# Redesigning a minibinder against a bacterial thioesterase

The target is a bacterial thioesterase, or possibly one domain of it, from a class of enzymes that hydrolyze thioester bonds. The binder is a helical protein of 73 residues.

Target sequence: MSETFFSLEIQPRFNETDGLGHINNTVLPVWFEAAREPVFEIFNPSLDLSQWNLIVAGFTIAYTSPTNYGKPVSVKTWISRVGNSSFEVAQQSWQEGKMTAEAKTTLVHYDYGIDKSQPISAEVKSQLAKLTGE

Starting binder: QEEEEDEDEMFKWKREAFKEMIAILKKNGLENNAELRRAAILALLSPDRGRAEALFREFKRLVRRVKKARKKQ

Backbone model:
């Protein structure tokens, strides 16, 4: 409970490789997507779709070195910005002590019933603020 | 400007997909099916339009599969 980031270990699969033995760049966004799930649980612990309250507003990724098949990859996930109704999830993929990609995802606390953003509660803001990535 | 318009179209798609998936689940009495909820959430939270559309199609296929399994009872 004193963790400042979430971590997900991934074992790359052979069918995820390109012709050079590197993991295809289209795979990493999928890994990052899976790694964001604990953040969604902060807003909706039961993941109840009828009460769903998040929408993705943006995603960027930079590939900083090749990700190789045959070695595990660690995905680090934390919160890099908290606004009134939006927040930014930061992620990095690491292999053998070297960063292979980094990404930012902008999420909005959203009321689908009235199609508007809504403020993030003080309780949720407090939880997000603990995820500093240290 | 082009990136901003693409984000608006994705945002619009997500809102419509949410409403459609909820309607499908309600129509079939499947709102509490955990597998279908997770499938729907994946489609809503993918930032890539093509992947989100593929996940939405998979959600619909899964609904059909669950409905078929229920009729075999």
């Amino acid at each position: 409970m004193s963790e400042t980031f979430f971590s997900l270990e991934i074992q790359p699969r052979f069918n995820e490789t390109d012709g050079l033995g590197h993991i295809n760049n289209t795979v990493l966004p999928v890994w990052f997507e899976a790694a964001r799930e604990p953040v969604f649980e902060i807003f909706n612990p039961s993941l109840d779709l009828s009460q769903w309250n998040l929408i993705v507003a943006g995603f960027t990724i930079a590939y900083t070195s090749p990700t190789n098949y045959g070695k595990p990859v660690s995905v680090k996930t934390w919160i890099s910005r908290v606004g009134n109704s939006s927040f930014e999830v930061a992620q990095q993929s690491w292999q053998e002590g070297k960063m292979t990609a980094e990404a930012k995802t902008t999420l909005v606390h959203y009321d689908y019933g009235i199609d508007k953003s809504q403020p993030i509660s003080a309780e949720v803001k407090s939880q997000l603020a603990k995820l500093t990535g240290e | 400007q082009e990136e901003e318009e693409d984000e608006d179209e994705m945002f619009k798609w997500k809102r419509e997909a949410f409403k459609e998936m909820i309607a499908i689940l309600k129509k079939n009495g499947l709102e509490n099916n955990a597998e279908l909820r997770r499938a729907a959430i994946l489609a809503l939270l993918s930032p890539d339009r093509g992947r989100a559309e593929a996940l939405f199609r998979e959600f619909k296929r899964l609904v059909r599969r669950v409905k078929k399994a229920r009729k075999k009872q």

The target's site combines a helix bearing Glu33 and Phe40, a loop bearing Leu49 and Trp52, and strands bearing Ile55, Val56 and Tyr110, with Tyr112 and Asp115 nearby. All structures and binding effects here are computed estimates, which only experiments could confirm.

Each step makes one or more swaps in the binder and compares the result with the incumbent, the best design so far.

## Step 1: L45M

L45M brings a large predicted gain and becomes the incumbent. In the binder's second helix, Leu45 lies against target Phe40, Trp52 and Val56. Methionine keeps these partners and also reaches target Leu54, while binder Ile41 picks up target Phe40 and binder Pro47 meets target Glu33. The longer, unbranched side chain probably fits this hydrophobic pocket more closely.

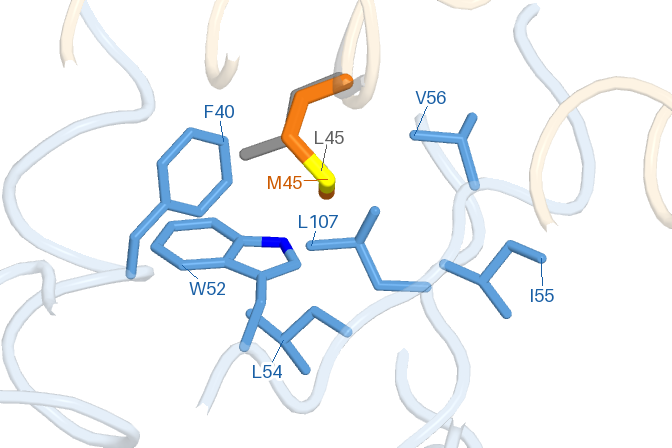
L45M beside target Phe40, Trp52, Leu54 and Val56, with the old side chain gray, the new one orange and target residues blue. The close-ups each come from a single predicted structure, whose polar contacts are dashed; the text counts only contacts that most of the models share.

## Step 2: F18M

With F18M, predicted affinity decreases, so phenylalanine stays. From the first helix, its ring touches target Leu49, Trp52 and Tyr112. Methionine retains the aromatic partners but lets go of Leu49. That lost contact may explain the result, which a new one between binder Arg15 and target Tyr112 does not offset.

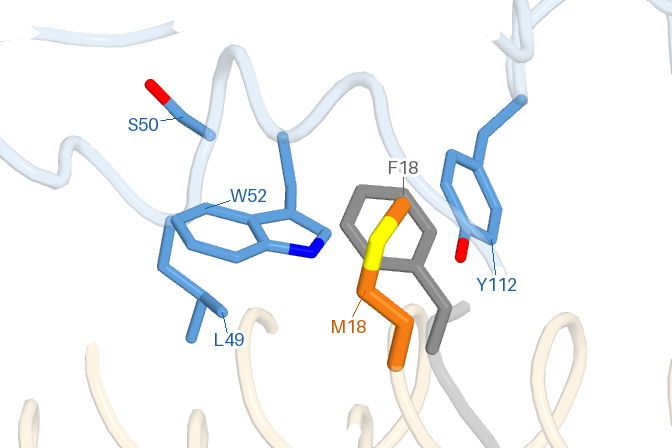
F18M with target Leu49, Trp52 and Tyr112.

## Step 3: R15E

R15E scores about level with the incumbent and is not kept. Arg15, in the first helix, rests on target Tyr110 and forms a salt bridge with target Asp115. Glutamate puts a like charge near Asp115 but hydrogen-bonds to Tyr110. Either the new bond compensates or the salt bridge contributes little.

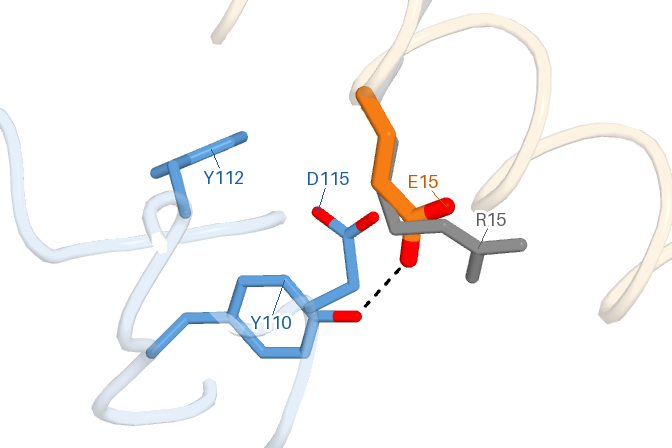
R15E with target Tyr110, Tyr112 and Asp115.

## Step 4: S46N

S46N gives a predicted loss and is dropped. In the loop after the binder's second helix, serine and asparagine both hydrogen-bond to target Glu33. The difference lies with their neighbors: binder Pro47 and Arg51 stop packing against Glu33, and Arg51 also leaves target Val30. The larger side chain may nudge this region away from the target.

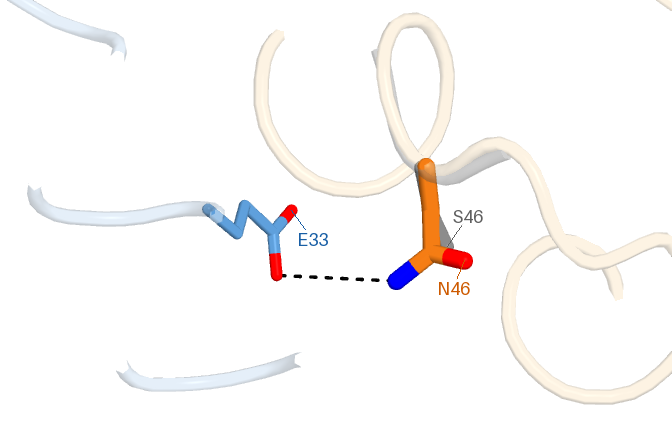
S46N with target Glu33.

## Step 5: E7D

E7D leaves predicted affinity essentially unchanged, and Glu7 remains. Neither acid makes a lasting target contact from this spot in the first helix, so shortening the side chain plausibly costs little. Binder Met45 gains a contact with target Ile55, without evident benefit.

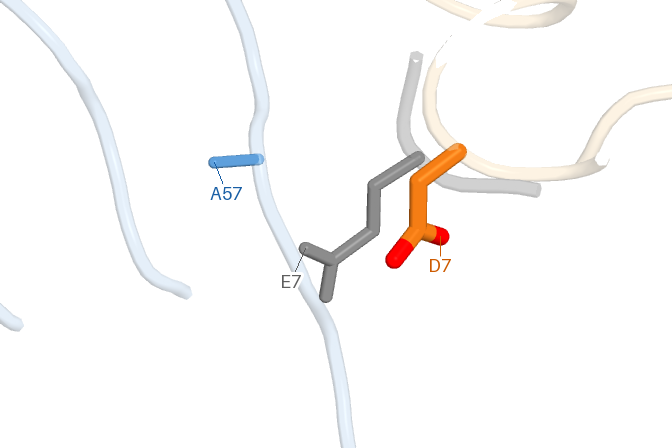
E7D with target Ala57.

## Step 6: E7R, R15L, R37K and L44D

Together, E7R, R15L, R37K and L44D score far below the incumbent. Binder Arg7 stays clear of the target, Leu15 trades the salt bridge for packing on target Ile55 and Tyr112, and Lys37 meets target Leu49. In the second helix, Asp44 replaces leucine's nonpolar contacts with target Trp52 and Tyr112 by hydrogen bonds. Burying a charge there could be costly, though no swap is tested alone.

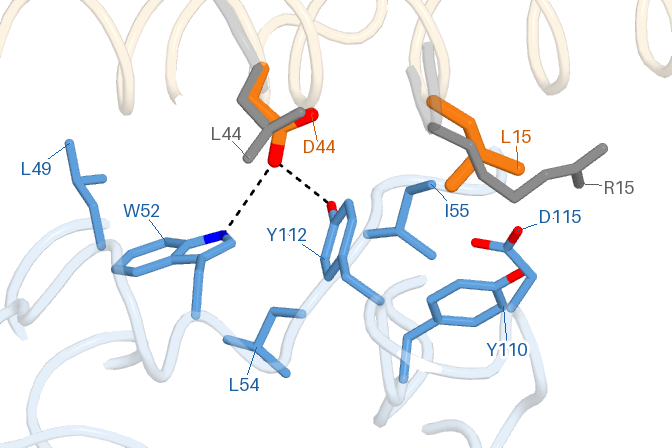
R15L and L44D with target Trp52, Ile55, Tyr110, Tyr112 and Asp115.

## Step 7: F11R, R15E, A40S and S46F

The set F11R, R15E, A40S and S46F produces a large predicted loss. The variant cannot be placed reliably on the target, so its contacts offer no explanation. In the incumbent, binder Phe11 covers target Ile55, Ala57 and Tyr110, Ala40 touches target Leu49, and Ser46 bonds to target Glu33. R15E was neutral alone, which suggests that the other swaps, or the combination, are responsible.

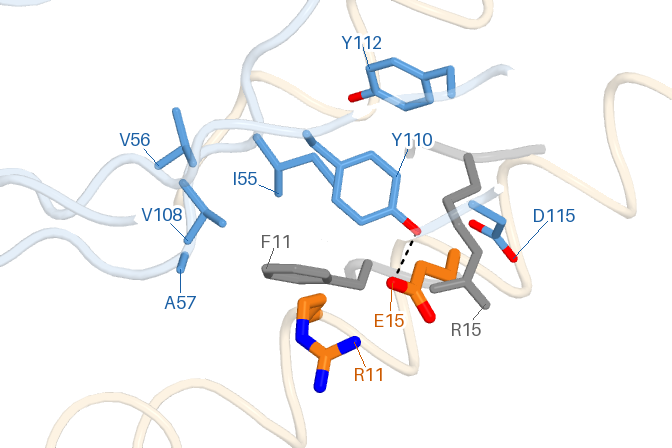
R15E and F11R with target Ile55, Ala57, Tyr110 and Asp115.

## Step 8: F11M, K14A, F18H and P47T

Combining F11M, K14A, F18H and P47T increases predicted affinity, and all four enter the incumbent. In the first helix, Met11 keeps target Ile55 and Ala57 but releases Tyr110, and Ala14 touches Ile55 as lysine did. His18 gives up target Trp52, keeps Leu49 and Tyr112, and adds a hydrogen bond to the Leu49 backbone. In the binder's loop, Thr47 holds target Phe59, while contact with target Glu33 passes to binder Leu42.

The gain comes despite losing the salt bridges from binder Arg15 and Lys19 to target Asp115, and the bond from binder Ser46 to Glu33. Histidine, a ring that can also hydrogen-bond, looks well suited to the target's loop, but the credit belongs to the set.

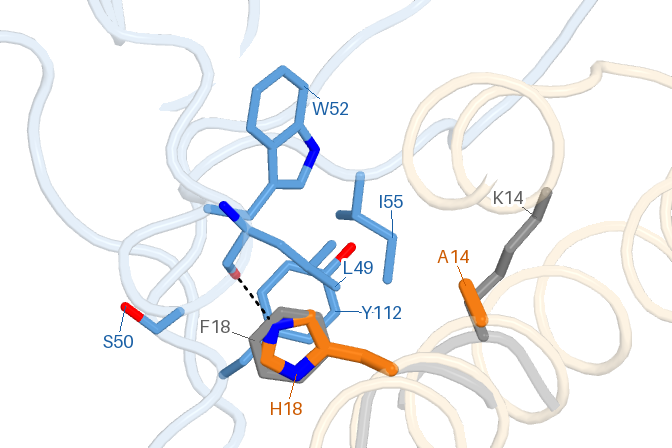
F18H and K14A with target Leu49, Trp52, Ile55 and Tyr112.

## Step 9: R15K, R37Q, A40V and L55W

Predicted affinity falls with R15K, R37Q, A40V and L55W, and the incumbent stands. Binder Lys15 bonds to target Tyr110, Gln37 bonds to the backbone of target Leu49, and Val40 touches Leu49 as alanine did. Trp55, in the third helix, finds no stable partner. Meanwhile binder Ile41, Leu42 and Leu44 lose target Phe40, Glu33 and Trp52, respectively. A shift in the second helix may outweigh the new bonds.

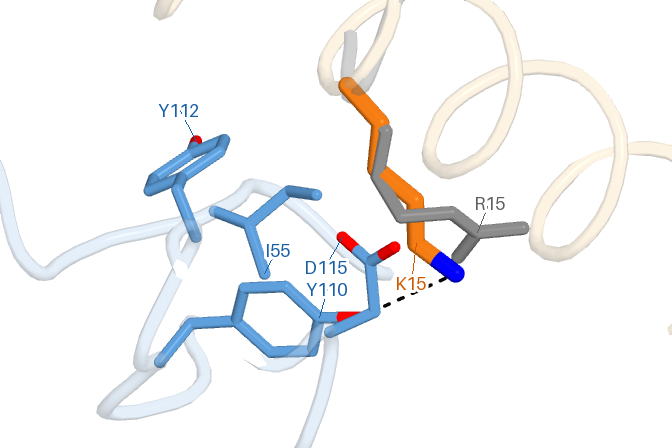
R15K with target Ile55, Tyr110, Tyr112 and Asp115.

## Step 10: E7L, L44M, M45F and R51A

E7L, L44M, M45F and R51A cause a steep predicted loss. Binder Glu7 by now lies on target Ala57 and Gly58, and leucine keeps only Ala57. Met44 preserves contact with target Trp52. Phe45 extends to target Ile55 and Leu107, yet binder His18 and Ala40 no longer pack on target Leu49. In the third helix, Ala51 gives up arginine's contact with target Val30 and its salt bridge to Glu33. An oversized ring, the missing bridge or both could be responsible.

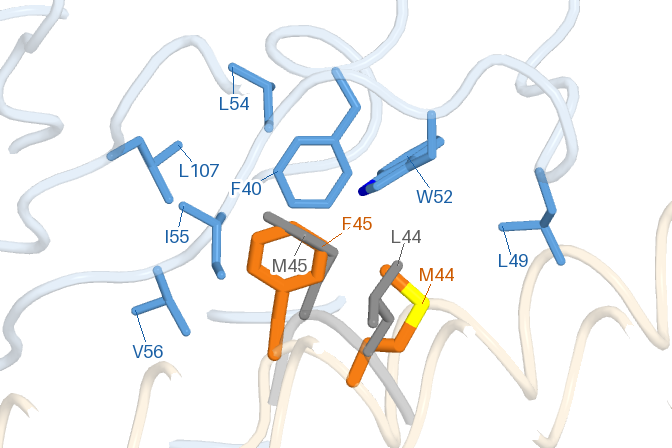
M45F and L44M with target Phe40, Trp52, Leu54, Val56 and Leu107.

## Step 11: E7G, M11G, R15D and R37E

A variant carrying E7G, M11G, R15D and R37E scores well below the incumbent, by a wide margin. It has no dependable modelled position, so explanations are tentative. The glycines remove side chains that lay on the target strand around Ala57 and may destabilize the first helix. The new acids at binder positions 15 and 37 could be repelled by target Asp115 and Asp48.

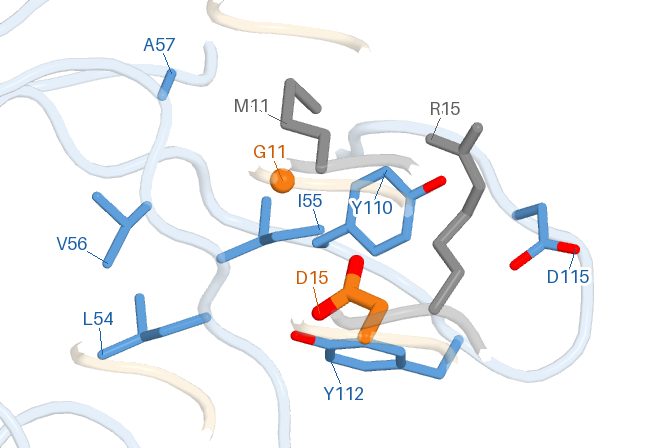
R15D and M11G, laid onto the earlier design's pose, with target Ile55, Ala57, Tyr110 and Asp115.

## Step 12: I22L

I22L makes no appreciable difference to predicted affinity, so Ile22 stays. From the first helix, both isomers touch target Leu49 and Ser50. This contact with the target's loop seems indifferent to where the side chain branches.

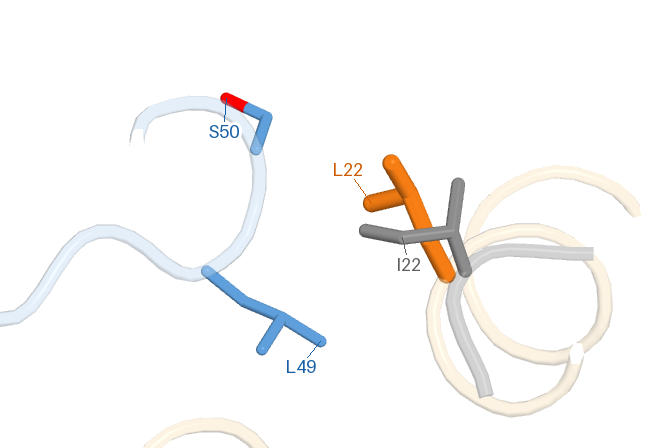
I22L with target Leu49 and Ser50.

## Step 13: E7A, I22L, A40G and I41V

E7A, I22L, A40G and I41V score on a par with the incumbent and are set aside. Binder Ala7 and Gly40 only graze their former partners, and Leu22 behaves as before. Val41 keeps target Trp52 but exchanges Phe40 and Leu47 for Leu49. Binder Met21 and Leu44 also close in on Leu49, perhaps making up for the smaller side chains.

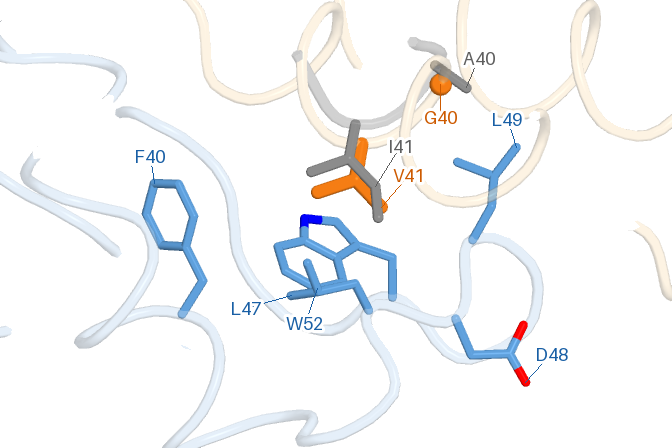
I41V and A40G with target Phe40, Leu47, Leu49 and Trp52.

## Step 14: M11R, R15K, H18L and I41V

Predicted affinity holds steady with M11R, R15K, H18L and I41V, which are not adopted. Binder Arg11 lies against target Ile55 and Tyr110, and Lys15 forms a salt bridge with target Asp115. Leu18 loses the backbone bond but packs on target Leu49, Trp52 and Tyr112. Val41 releases target Leu47, which binder Arg37 takes up. Histidine's bond thus appears replaceable, at least in this combination.

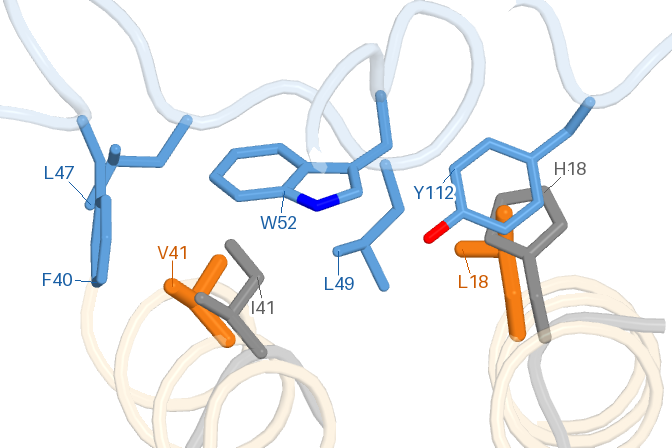
I41V and H18L with target Phe40, Leu47, Leu49, Trp52 and Tyr112.

## Step 15: R15K

R15K alone scores about the same as the incumbent, and arginine stays. Lysine keeps the contacts with target Tyr110 and Asp115, reaches Ile55, and adds a hydrogen bond to Tyr110 and a salt bridge to Asp115. These may barely repay the cost of displacing water. The result also suggests that the loss in step 9 involves the other swaps.

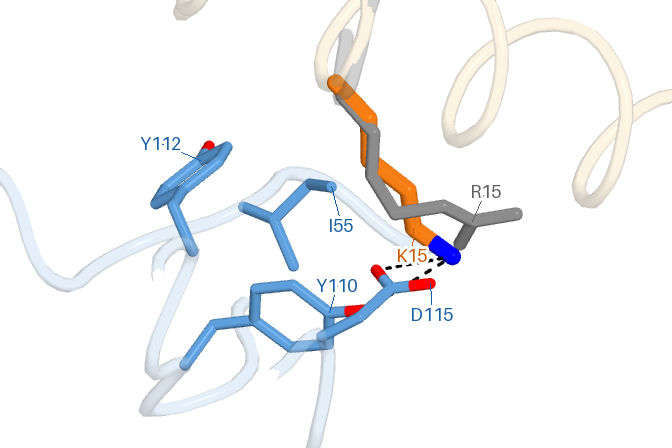
R15K with target Ile55, Tyr110 and Asp115.

## Step 16: M11F, R37K, L42F and M45I

M11F, R37K, L42F and M45I sharply decrease predicted affinity. Binder Phe11 regains target Tyr110, and Lys37 forms a salt bridge with target Asp48. However, Phe42 loses leucine's contact with target Glu33, and the shorter, branched Ile45 reaches neither Leu54 nor Val56 of the target. Given step 1, an underfilled pocket is a likely contributor, though the swaps cannot be separated.

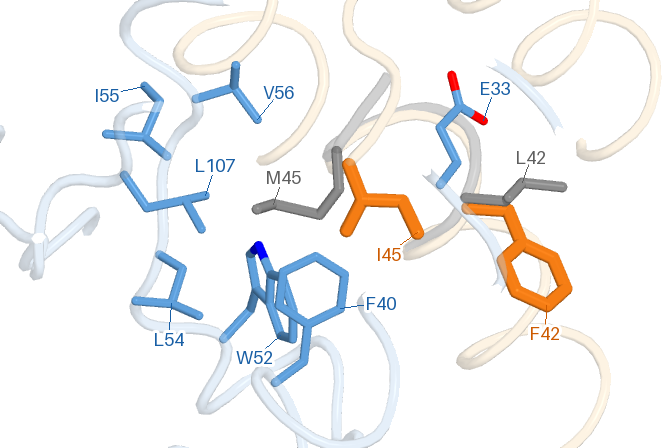
M45I and L42F with target Glu33, Phe40, Trp52, Leu54 and Val56.

## Step 17: A34R

A34R is neutral in predicted affinity and is not carried forward. Neither side chain engages the target from this part of the second helix, so the added charge presumably faces solvent. Binder Arg37 gains a contact with target Asp48, to no evident effect.

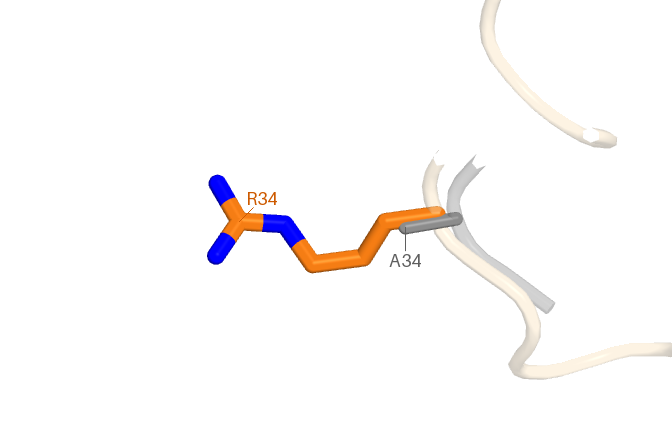
A34R, with no target residue close enough to be drawn.

## Step 18: M11I, H18Q, A40W and I41Y

M11I, H18Q, A40W and I41Y score roughly even with the incumbent, which remains. Binder Ile11 keeps only target Ile55, while Gln18 preserves the bond to the target's Leu49 backbone. Trp40 spreads over target Leu47, Asp48, Leu49 and Trp52. Tyr41 hydrogen-bonds to target Glu37, and salt bridges to target Asp115 return. The contacts do not explain why this broader interface brings no predicted gain.

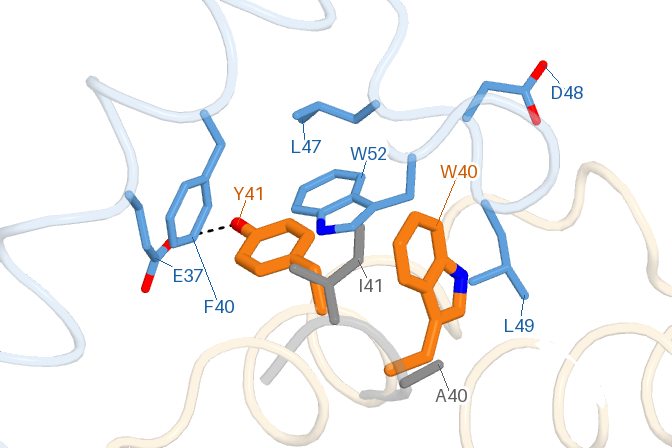
I41Y and A40W with target Glu37, Phe40, Leu47, Leu49 and Trp52.

## The resulting design

The best design is the one from step 8, carrying F11M, K14A, F18H, L45M and P47T. It scores far above the start, and its interface is modelled with confidence.

Final binder: QEEEEDEDEMMKWAREAHKEMIAILKKNGLENNAELRRAAILALMSTDRGRAEALFREFKRLVRRVKKARKKQ

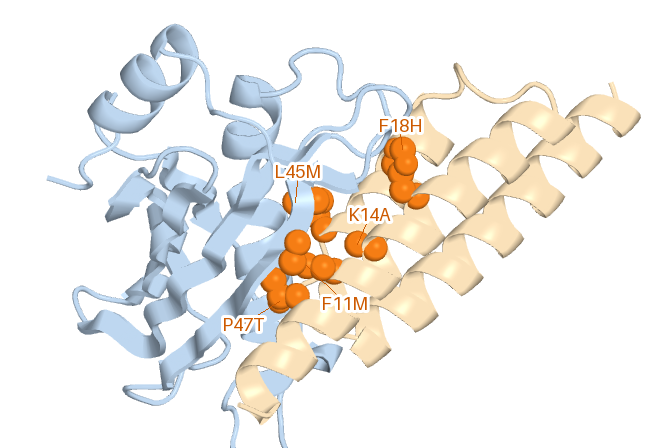
The whole final complex, with the target pale blue, the binder pale orange and side chains that differ from the start as orange spheres.

## What this target wants from a binder

The predictions most clearly favor methionine at binder position 45, reaching into the pocket of target Phe40, Trp52, Leu54 and Val56. Leucine scores far lower, and isoleucine and phenylalanine appear only in combinations with large predicted losses. Nonpolar Ile41 and Leu44 support this core against target Trp52.

At binder position 18, the predictions favor holding target Leu49, by packing or by a backbone hydrogen bond, along with Tyr112. Position 11 covers target Ile55 and tolerates several sizable side chains in combination. On the other flank, the best design keeps a small Ser46, with Thr47 against target Phe59 and Arg51 paired with target Glu33.

The modelled results argue against methionine at binder position 18 and asparagine at 46. Less certainly, they discourage a charge at 44, glycines in the first helix and removing Arg51. Added salt bridges to target Asp115 bring no predicted gain, and a close nonpolar fit appears to matter more than simply adding contacts.